Reading a nanobody interface with YdfQ

The starting design is a nanobody (VHH) that sits with all three CDR loops against a patch of helix, strand and loop on YdfQ, a thioredoxin-like protein from Bacillaceae. Every structure and every effect on binding here is computed, not measured.

Target: MREFKQLTSIAMVKNFVQSHSLTFLFISRPDCSVCHGLFPQVQALMSHYPEIKPGHINADQVPETAGEFSVFTVPVLLLFVEGKEYLREARIVHLQLLDEKVGRIYKNVAG

Starting design: QVQLQESGGGLVQAGGSLRLSCTTSGFKFRPAALSWFRQAPGEEREFVGEIDVILDSTRYADSVKGRFTISRDNAKNTFYLQMNSLKTEDTAVYYCARRRDLRESSVGPENYDPWGQGTQVTVSS

Co-folded model of the target and the binder:
């Protein structure tokens, strides 16, 4: 299982996305039961992509996330390449489709 | 350690075609985007076009739209600039360059690093 870096301020989030070539953000809230069920499955998926740096955001703790990434509901999953957002999945996440999309991007830049 | 190297320049008659190559080496991650610039004597570097390989999208300066095409071959770590219907005003040193920050949309040369050393294209009348 991949450990996700806990990103606890908007400054920390911005630095995380800018400091690594491939970053993945899991955005959730503590009261989101779907998020709790999804997160371990996403952790398992990220184990297949060792060059991706994964981070977790509690949107209640970092309310600026809404304005920064246009996040209006949770869960939201984002993938950045060289600081630019290339993938966004929200609300209902299909893990097989997510894996296919992440895999395609990963192959183009890391593999 | 990271390097971009252009090749394929030369002398060509107006109306002709030429294909430039930009080979990348030393990158831990292949560039997600790559741009071509050119510089005529006494002028500043001018944006020619850019490819984003994740989005499969390209954009071009107005002066070359419809005549120039950017493509890539990941197996060879190489990007291409296909130049057709060449004009004498296309004479320049051509450079490939990587955008520092993919979120930045402006095409000023300060937004790019690293740069290749350049390859000369001369279009005779």
């Amino acid at each position: 299982m991949r450990e996700f870096k806990q990103l606890t301020s908007i400054a920390m989030v911005k630095n995380f996305v800018q400091s690594h070539s491939l970053t993945f953000l899991f955005i959730s809230r503590p009261d989101c039961s779907v998020c709790h069920g999804l997160f371990p499955q996403v952790q398992a998926l990220m184990s297949h992509y060792p060059e991706i740096k994964p981070g977790h955001i509690n949107a209640d703790q970092v309310p600026e996330t809404a304005g920064e990434f246009s996040v209006f509901t949770v869960p939201v999953l984002l993938l950045f390449v060289e600081g630019k957002e290339y993938l966004r999945e929200a609300r209902i996440v299909h893990l097989q489709l997510l894996d296919e999309k992440v895999g395609r991007i990963y192959k183009n830049v890391a593999g | 350690q990271v390097q971009l190297q252009e090749s394929g320049g030369g002398l060509v008659q107006a109306g002709g075609s030429l294909r430039l190559s930009c080979t990348t080496s030393g990158f831990k991650f292949r560039p997600a985007a790559l741009s071509w610039f050119r510089q005529a004597p006494g002028e500043e570097r001018e944006f020619v076009g850019e490819i984003d390989v994740i989005l499969d999208s390209t954009r071009y300066a107005d002066s070359v739209k419809g005549r120039f095409t950017i493509s890539r071959d990941n197996a060879k770590n190489t990007f291409y600039l296909q130049m057709n219907s060449l004009k004498t005003e296309d004479t320049a040193v051509y450079y490939c360059a990587r955008r520092r920050d993919l979120r930045e949309s402006s095409v000023g040369p300060e937004n790019y690093d690293p740069w290749g050393q350049g390859t000369q294209v001369t279009v005779s009348s």

Numbering runs sequentially along each chain, without an antibody scheme. Residues labelled "target" belong to YdfQ, and all others to the binder.

In CDR1, F29 rests against target S21, L22, E51, V109 and A110, K28 pairs with target E51, and R30 hydrogen-bonds to the backbone of the target's last helix. In CDR2, D52, I54 and L55 gather around target Y86. In CDR3, L102 and R103 cover the turn from target E82 to K84. Each step mutates the best design so far, called the template.

1. Q: How do D52M and L102M affect recognition of the target? A: Predicted recognition suffers badly. In the template, D52 forms a salt bridge with target K84 and a hydrogen bond with target Y86, and L102 leans on both. Methionine cannot replace those polar bonds, which may explain why the variant has no reliable placement, though either mutation could contribute.

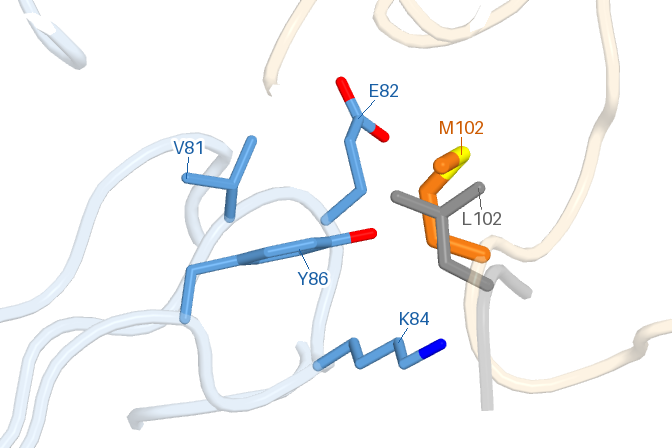
L102M beside target E82, K84 and Y86, with the old side chain gray, the new one orange and target residues blue. Dashes in these pictures mark polar contacts in a single prediction; the description keeps to bonds found in a majority of the models.

2. Q: How does a binder with V53T and I54Y compare with the template? A: It is predicted to fall far short. V53 only grazes target N108, but I54 fits against target Y86 and I105. A rigid aromatic ring may be too bulky there, although the modelled complex is too uncertain to show it.

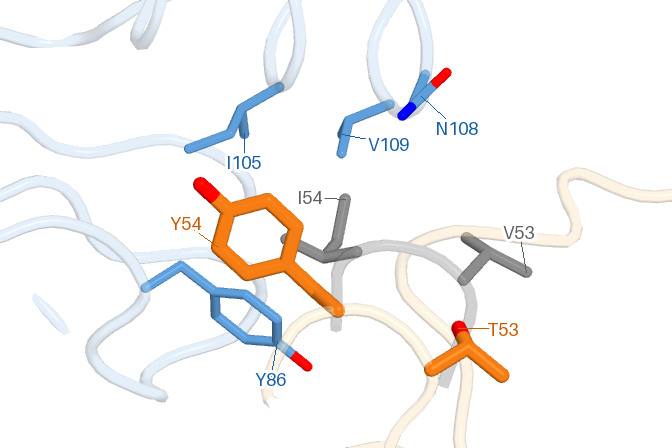
I54Y and V53T near target Y86, I105, N108 and V109.

3. Q: Does combining A32Y with L55F enhance binding? A: No, predicted binding drops sharply. A32's backbone hydrogen bond to target E82 gives way to tyrosine packing against target V81, E82 and V109, while F55 stays on target Y86. D52 loses its salt bridge, and framework N74 its hydrogen bond to target N108, so the larger residues may displace their neighbours.

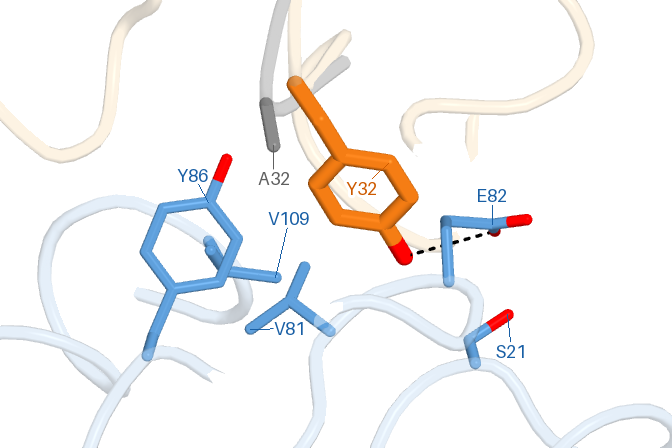
A32Y among target S21, V81, E82, Y86 and V109.

4. Q: What do P31N and R98H do to recognition? A: It deteriorates greatly in the prediction, and no dependable pose emerges. P31 merely brushes target E82 and R98 has no lasting contact, so lost contacts do not explain this. Proline may instead help shape CDR1.

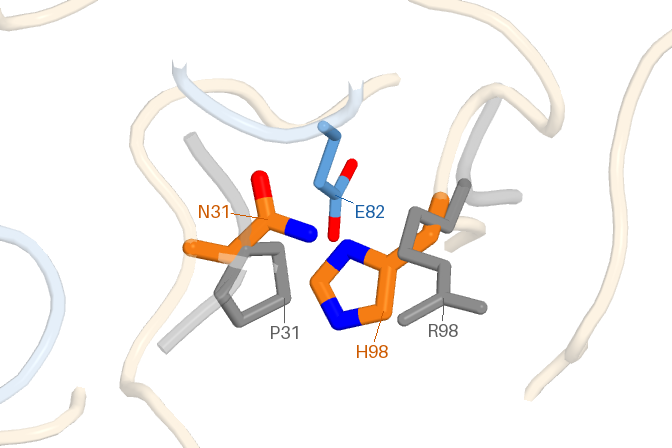
P31N and R98H with target E82.

5. Q: How do D52F and I54Y measure up against the template? A: The variant probably underperforms it by a wide margin, and cannot be placed with confidence. The mutations remove the carboxylate that bonds to target K84 and Y86 and put a ring where isoleucine meets target I105. Lost polar bonds and crowding are both plausible causes.

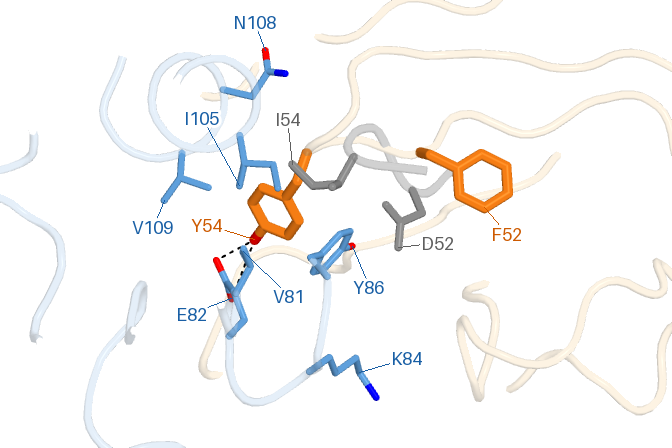
I54Y and D52F facing target K84, Y86, I105 and their neighbours.

6. Q: Does D52F with D101N strengthen binding? A: No, computed binding is much weaker, with no convincing pose. D101 hardly reaches target E82, whereas D52 engages target K84 and Y86 directly. Suspicion therefore falls on D52F, although it is not tested alone.

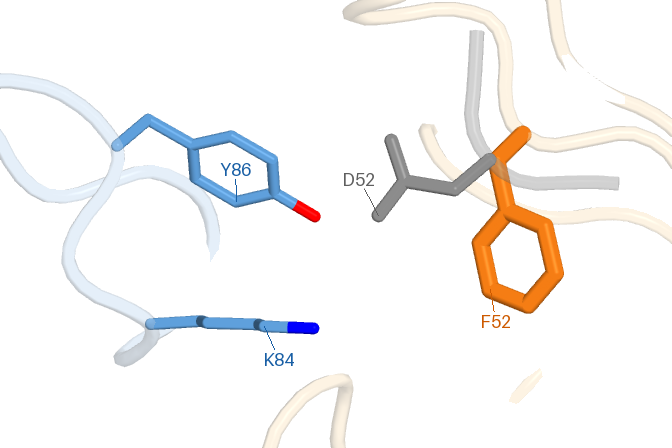
D52F next to target K84 and Y86.

7. Q: How does recognition respond to P31I and A32T? A: It is predicted to suffer severely. Both original residues lie by target E82, which A32 bonds through its backbone. Two β-branched side chains might bend the loop away from that shape, but there is no trustworthy structure to check.

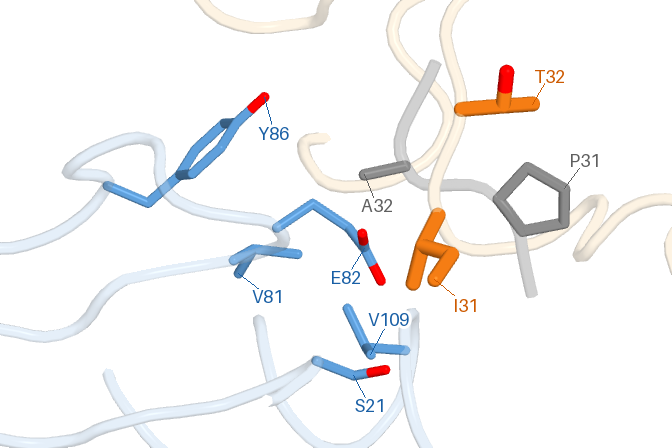
P31I and A32T near target S21, V81, E82, Y86 and V109.

8. Q: Where do V53Q and R98K leave the binder relative to the template? A: It probably outperforms it, and both mutations are carried forward. K98 makes a salt bridge with target E82, where arginine has no stable contact, while Q53, like valine, only skims target N108. The new bridge is the likelier contributor. The gain comes despite the loss of D52's salt bridge and of hydrogen bonds from I54 and N74.

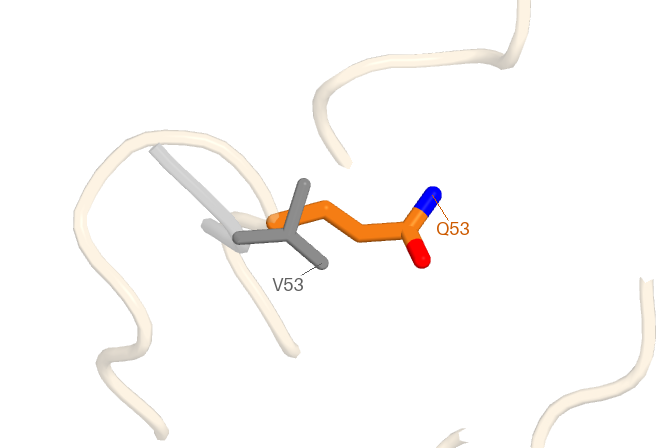
V53Q, with no target residue close enough to draw.

9. Q: Do P31G and L102F improve binding? A: No, they greatly reduce predicted binding and leave the pose unresolved. Glycine may loosen a loop that proline holds near target E82. Phenylalanine may also fit poorly where leucine lies across target E82, K84 and Y86.

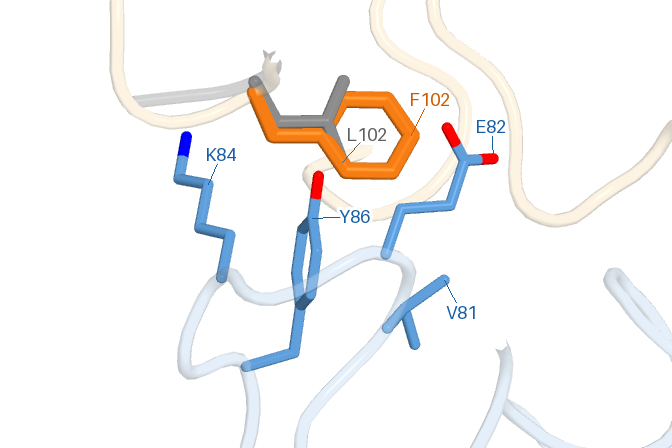
L102F by target V81, E82, K84 and Y86, with the variant laid onto the earlier design's pose.

10. Q: What is the effect of D52W and I54M on recognition? A: Modelled recognition is far poorer, with no settled placement. In this template D52 still hydrogen-bonds to target Y86, and I54 touches target V81, Y86 and I105. Methionine stays hydrophobic and can flex, so tryptophan seems the more disruptive change.

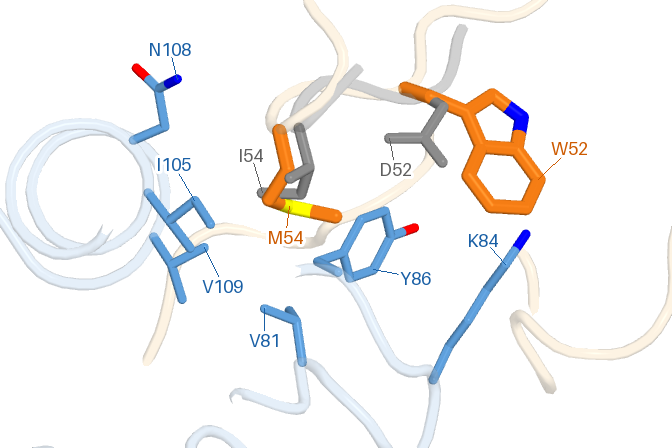
I54M and D52W around target V81, K84, Y86 and I105.

11. Q: How does the variant with D101F and E104N fare against the template? A: It is expected to do better, and becomes the new template. F101 settles against target H20, S21 and E82, where aspartate has no regular partner, and position 104 stays out of steady contact. D52 regains its salt bridge, and L102 bonds backbone to backbone with target E82. Added packing could help, as could shedding negative charge near that glutamate.

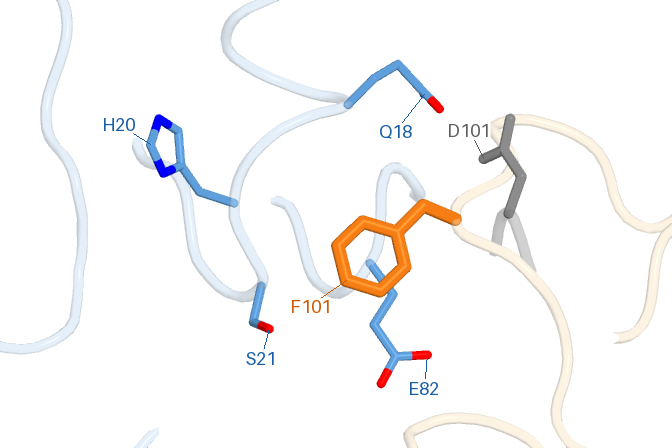
D101F with target Q18, H20, S21 and E82, the old binder laid onto the new pose.

12. Q: Is binding enhanced by F29T and I54L? A: No, it is predicted to weaken. T29 hydrogen-bonds to target S21 and still touches target V109, but lacks the ring's reach to target E51 and A110. L54 keeps target Y86 and V109 and adds target V81 and N108, so losing the phenylalanine is the more likely cost.

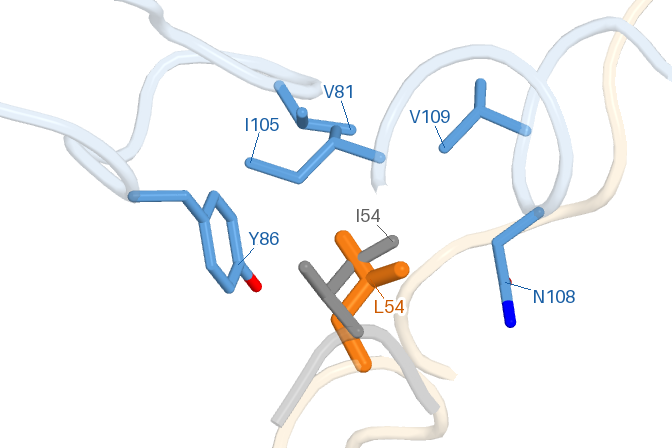
I54L among target V81, Y86, I105, N108 and V109.

13. Q: What happens to recognition with D52W and R99K? A: It falls steeply in the prediction, and the binder finds no clear position. R99K preserves the charge of a residue in only marginal contact with target E82. D52W removes the carboxylate serving target K84 and Y86, again suggesting a need for aspartate.

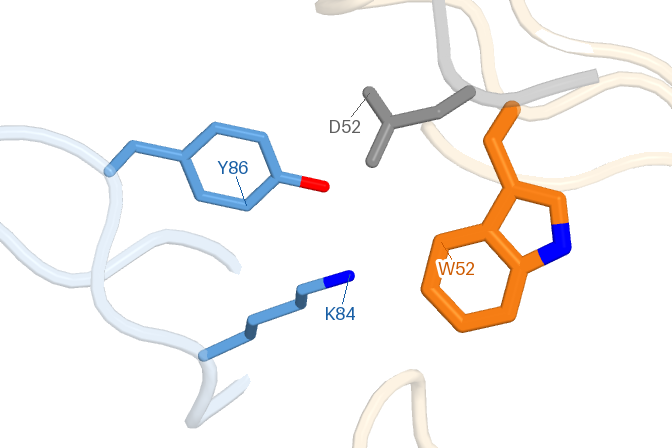
D52W alongside target K84 and Y86.

14. Q: How does the binder perform with I54M and L102T? A: It probably matches the template, which is retained. M54 covers target V81, Y86, N108 and V109, and T102 keeps the backbone bond to target E82, which does not involve the side chain. R99 gains a hydrogen bond to target Y86 as K28 loses its salt bridge. Methionine's apparent acceptance here points further toward D52W in step 10.

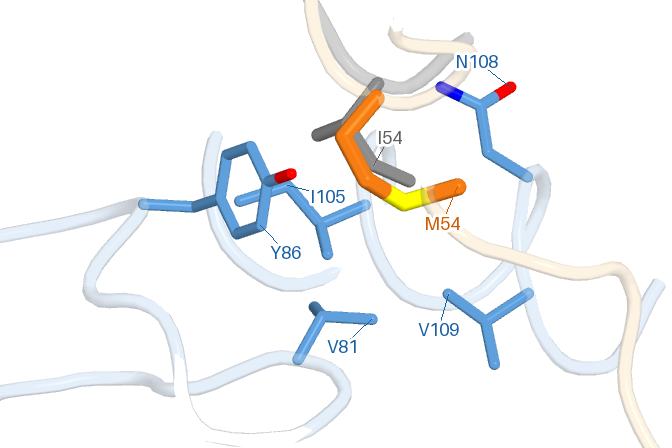
I54M against target V81, Y86, I105, N108 and V109.

15. Q: Do Q53A and F101N tighten binding? A: No, predicted binding is essentially unaltered, and the template stays. Position 53 remains at the fringe of target N108, N101 retains only glancing contacts, and R30 gains packing against target V109. Since the ring seems dispensable, step 11 may owe more to removing acidic residues than to adding phenylalanine.

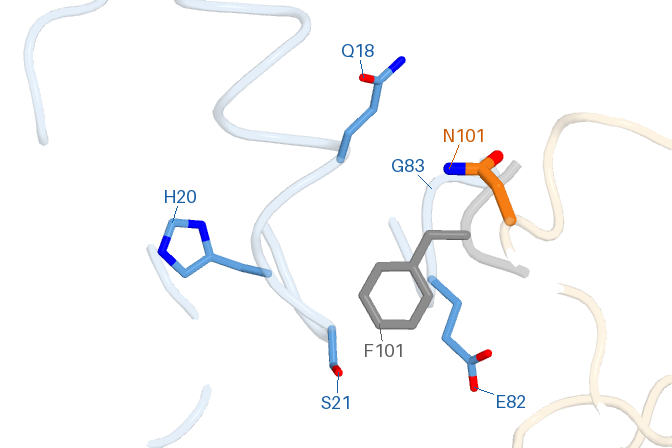
F101N near target Q18, H20, S21, E82 and G83.

16. Q: How do A32P and A33I influence recognition? A: Predicted recognition improves, and both join the template. P32 trades alanine's backbone hydrogen bond for packing against target V81, E82 and Y86, while I33 comes just within reach of target K84 and Y86. Proline's compact ring may fill the space and stiffen CDR1, though the two contributions cannot be separated.

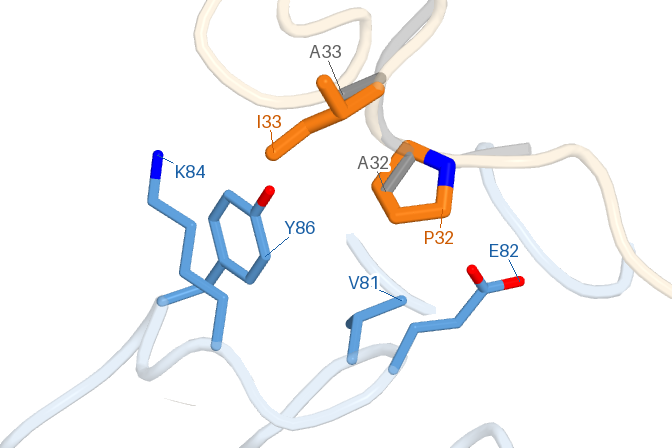
A32P and A33I beside target V81, E82, K84 and Y86.

17. Q: How do P32W and D52Y compare with the template's residues? A: They probably perform far worse, giving no credible pose. Tryptophan may overfill proline's place against target V81, E82 and Y86, and tyrosine cannot form aspartate's salt bridge with target K84.

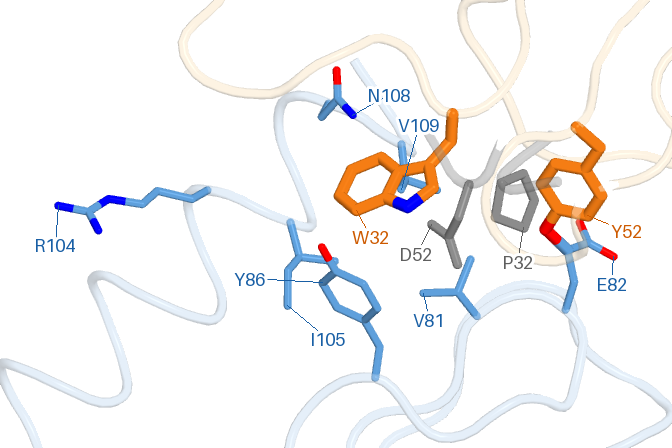
P32W and D52Y near target V81, E82, Y86, I105 and V109.

The best design is the template from step 16, carrying A32P, A33I, V53Q, R98K, D101F and E104N. It is predicted to be far better than the start, and its interface is modelled with confidence.

Final design: QVQLQESGGGLVQAGGSLRLSCTTSGFKFRPPILSWFRQAPGEEREFVGEIDQILDSTRYADSVKGRFTISRDNAKNTFYLQMNSLKTEDTAVYYCAKRRFLRNSSVGPENYDPWGQGTQVTVSS

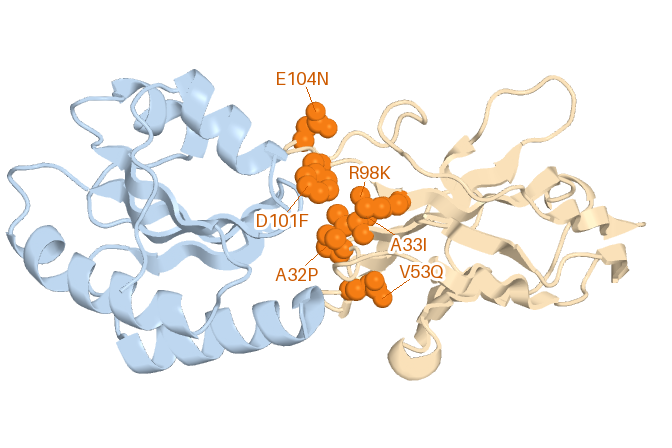
The whole final complex, with the target pale blue, the binder pale orange and side chains that differ from the start as orange spheres.

The predictions favor a binder centred on target V81, E82, K84 and Y86. They prefer aspartate at binder position 52 to meet target K84 and Y86, lysine at 98 opposite target E82, and proline at 32. They also favor an aliphatic side chain at 54, between target Y86 and the last helix, and phenylalanine at 29 against target V109 and A110. R30 and L102 supply backbone hydrogen bonds, and R103 pairs with target E68 in the final complex. Neutral residues appear suitable at 101 and 104, while 53 seems permissive.

Because mutations always come in pairs, these preferences are inferences. On that basis, the predictions argue against hydrophobic or aromatic replacements for D52, against removing P31 or the ring of F29, and against aromatic side chains at binder positions 32, 54 and 102.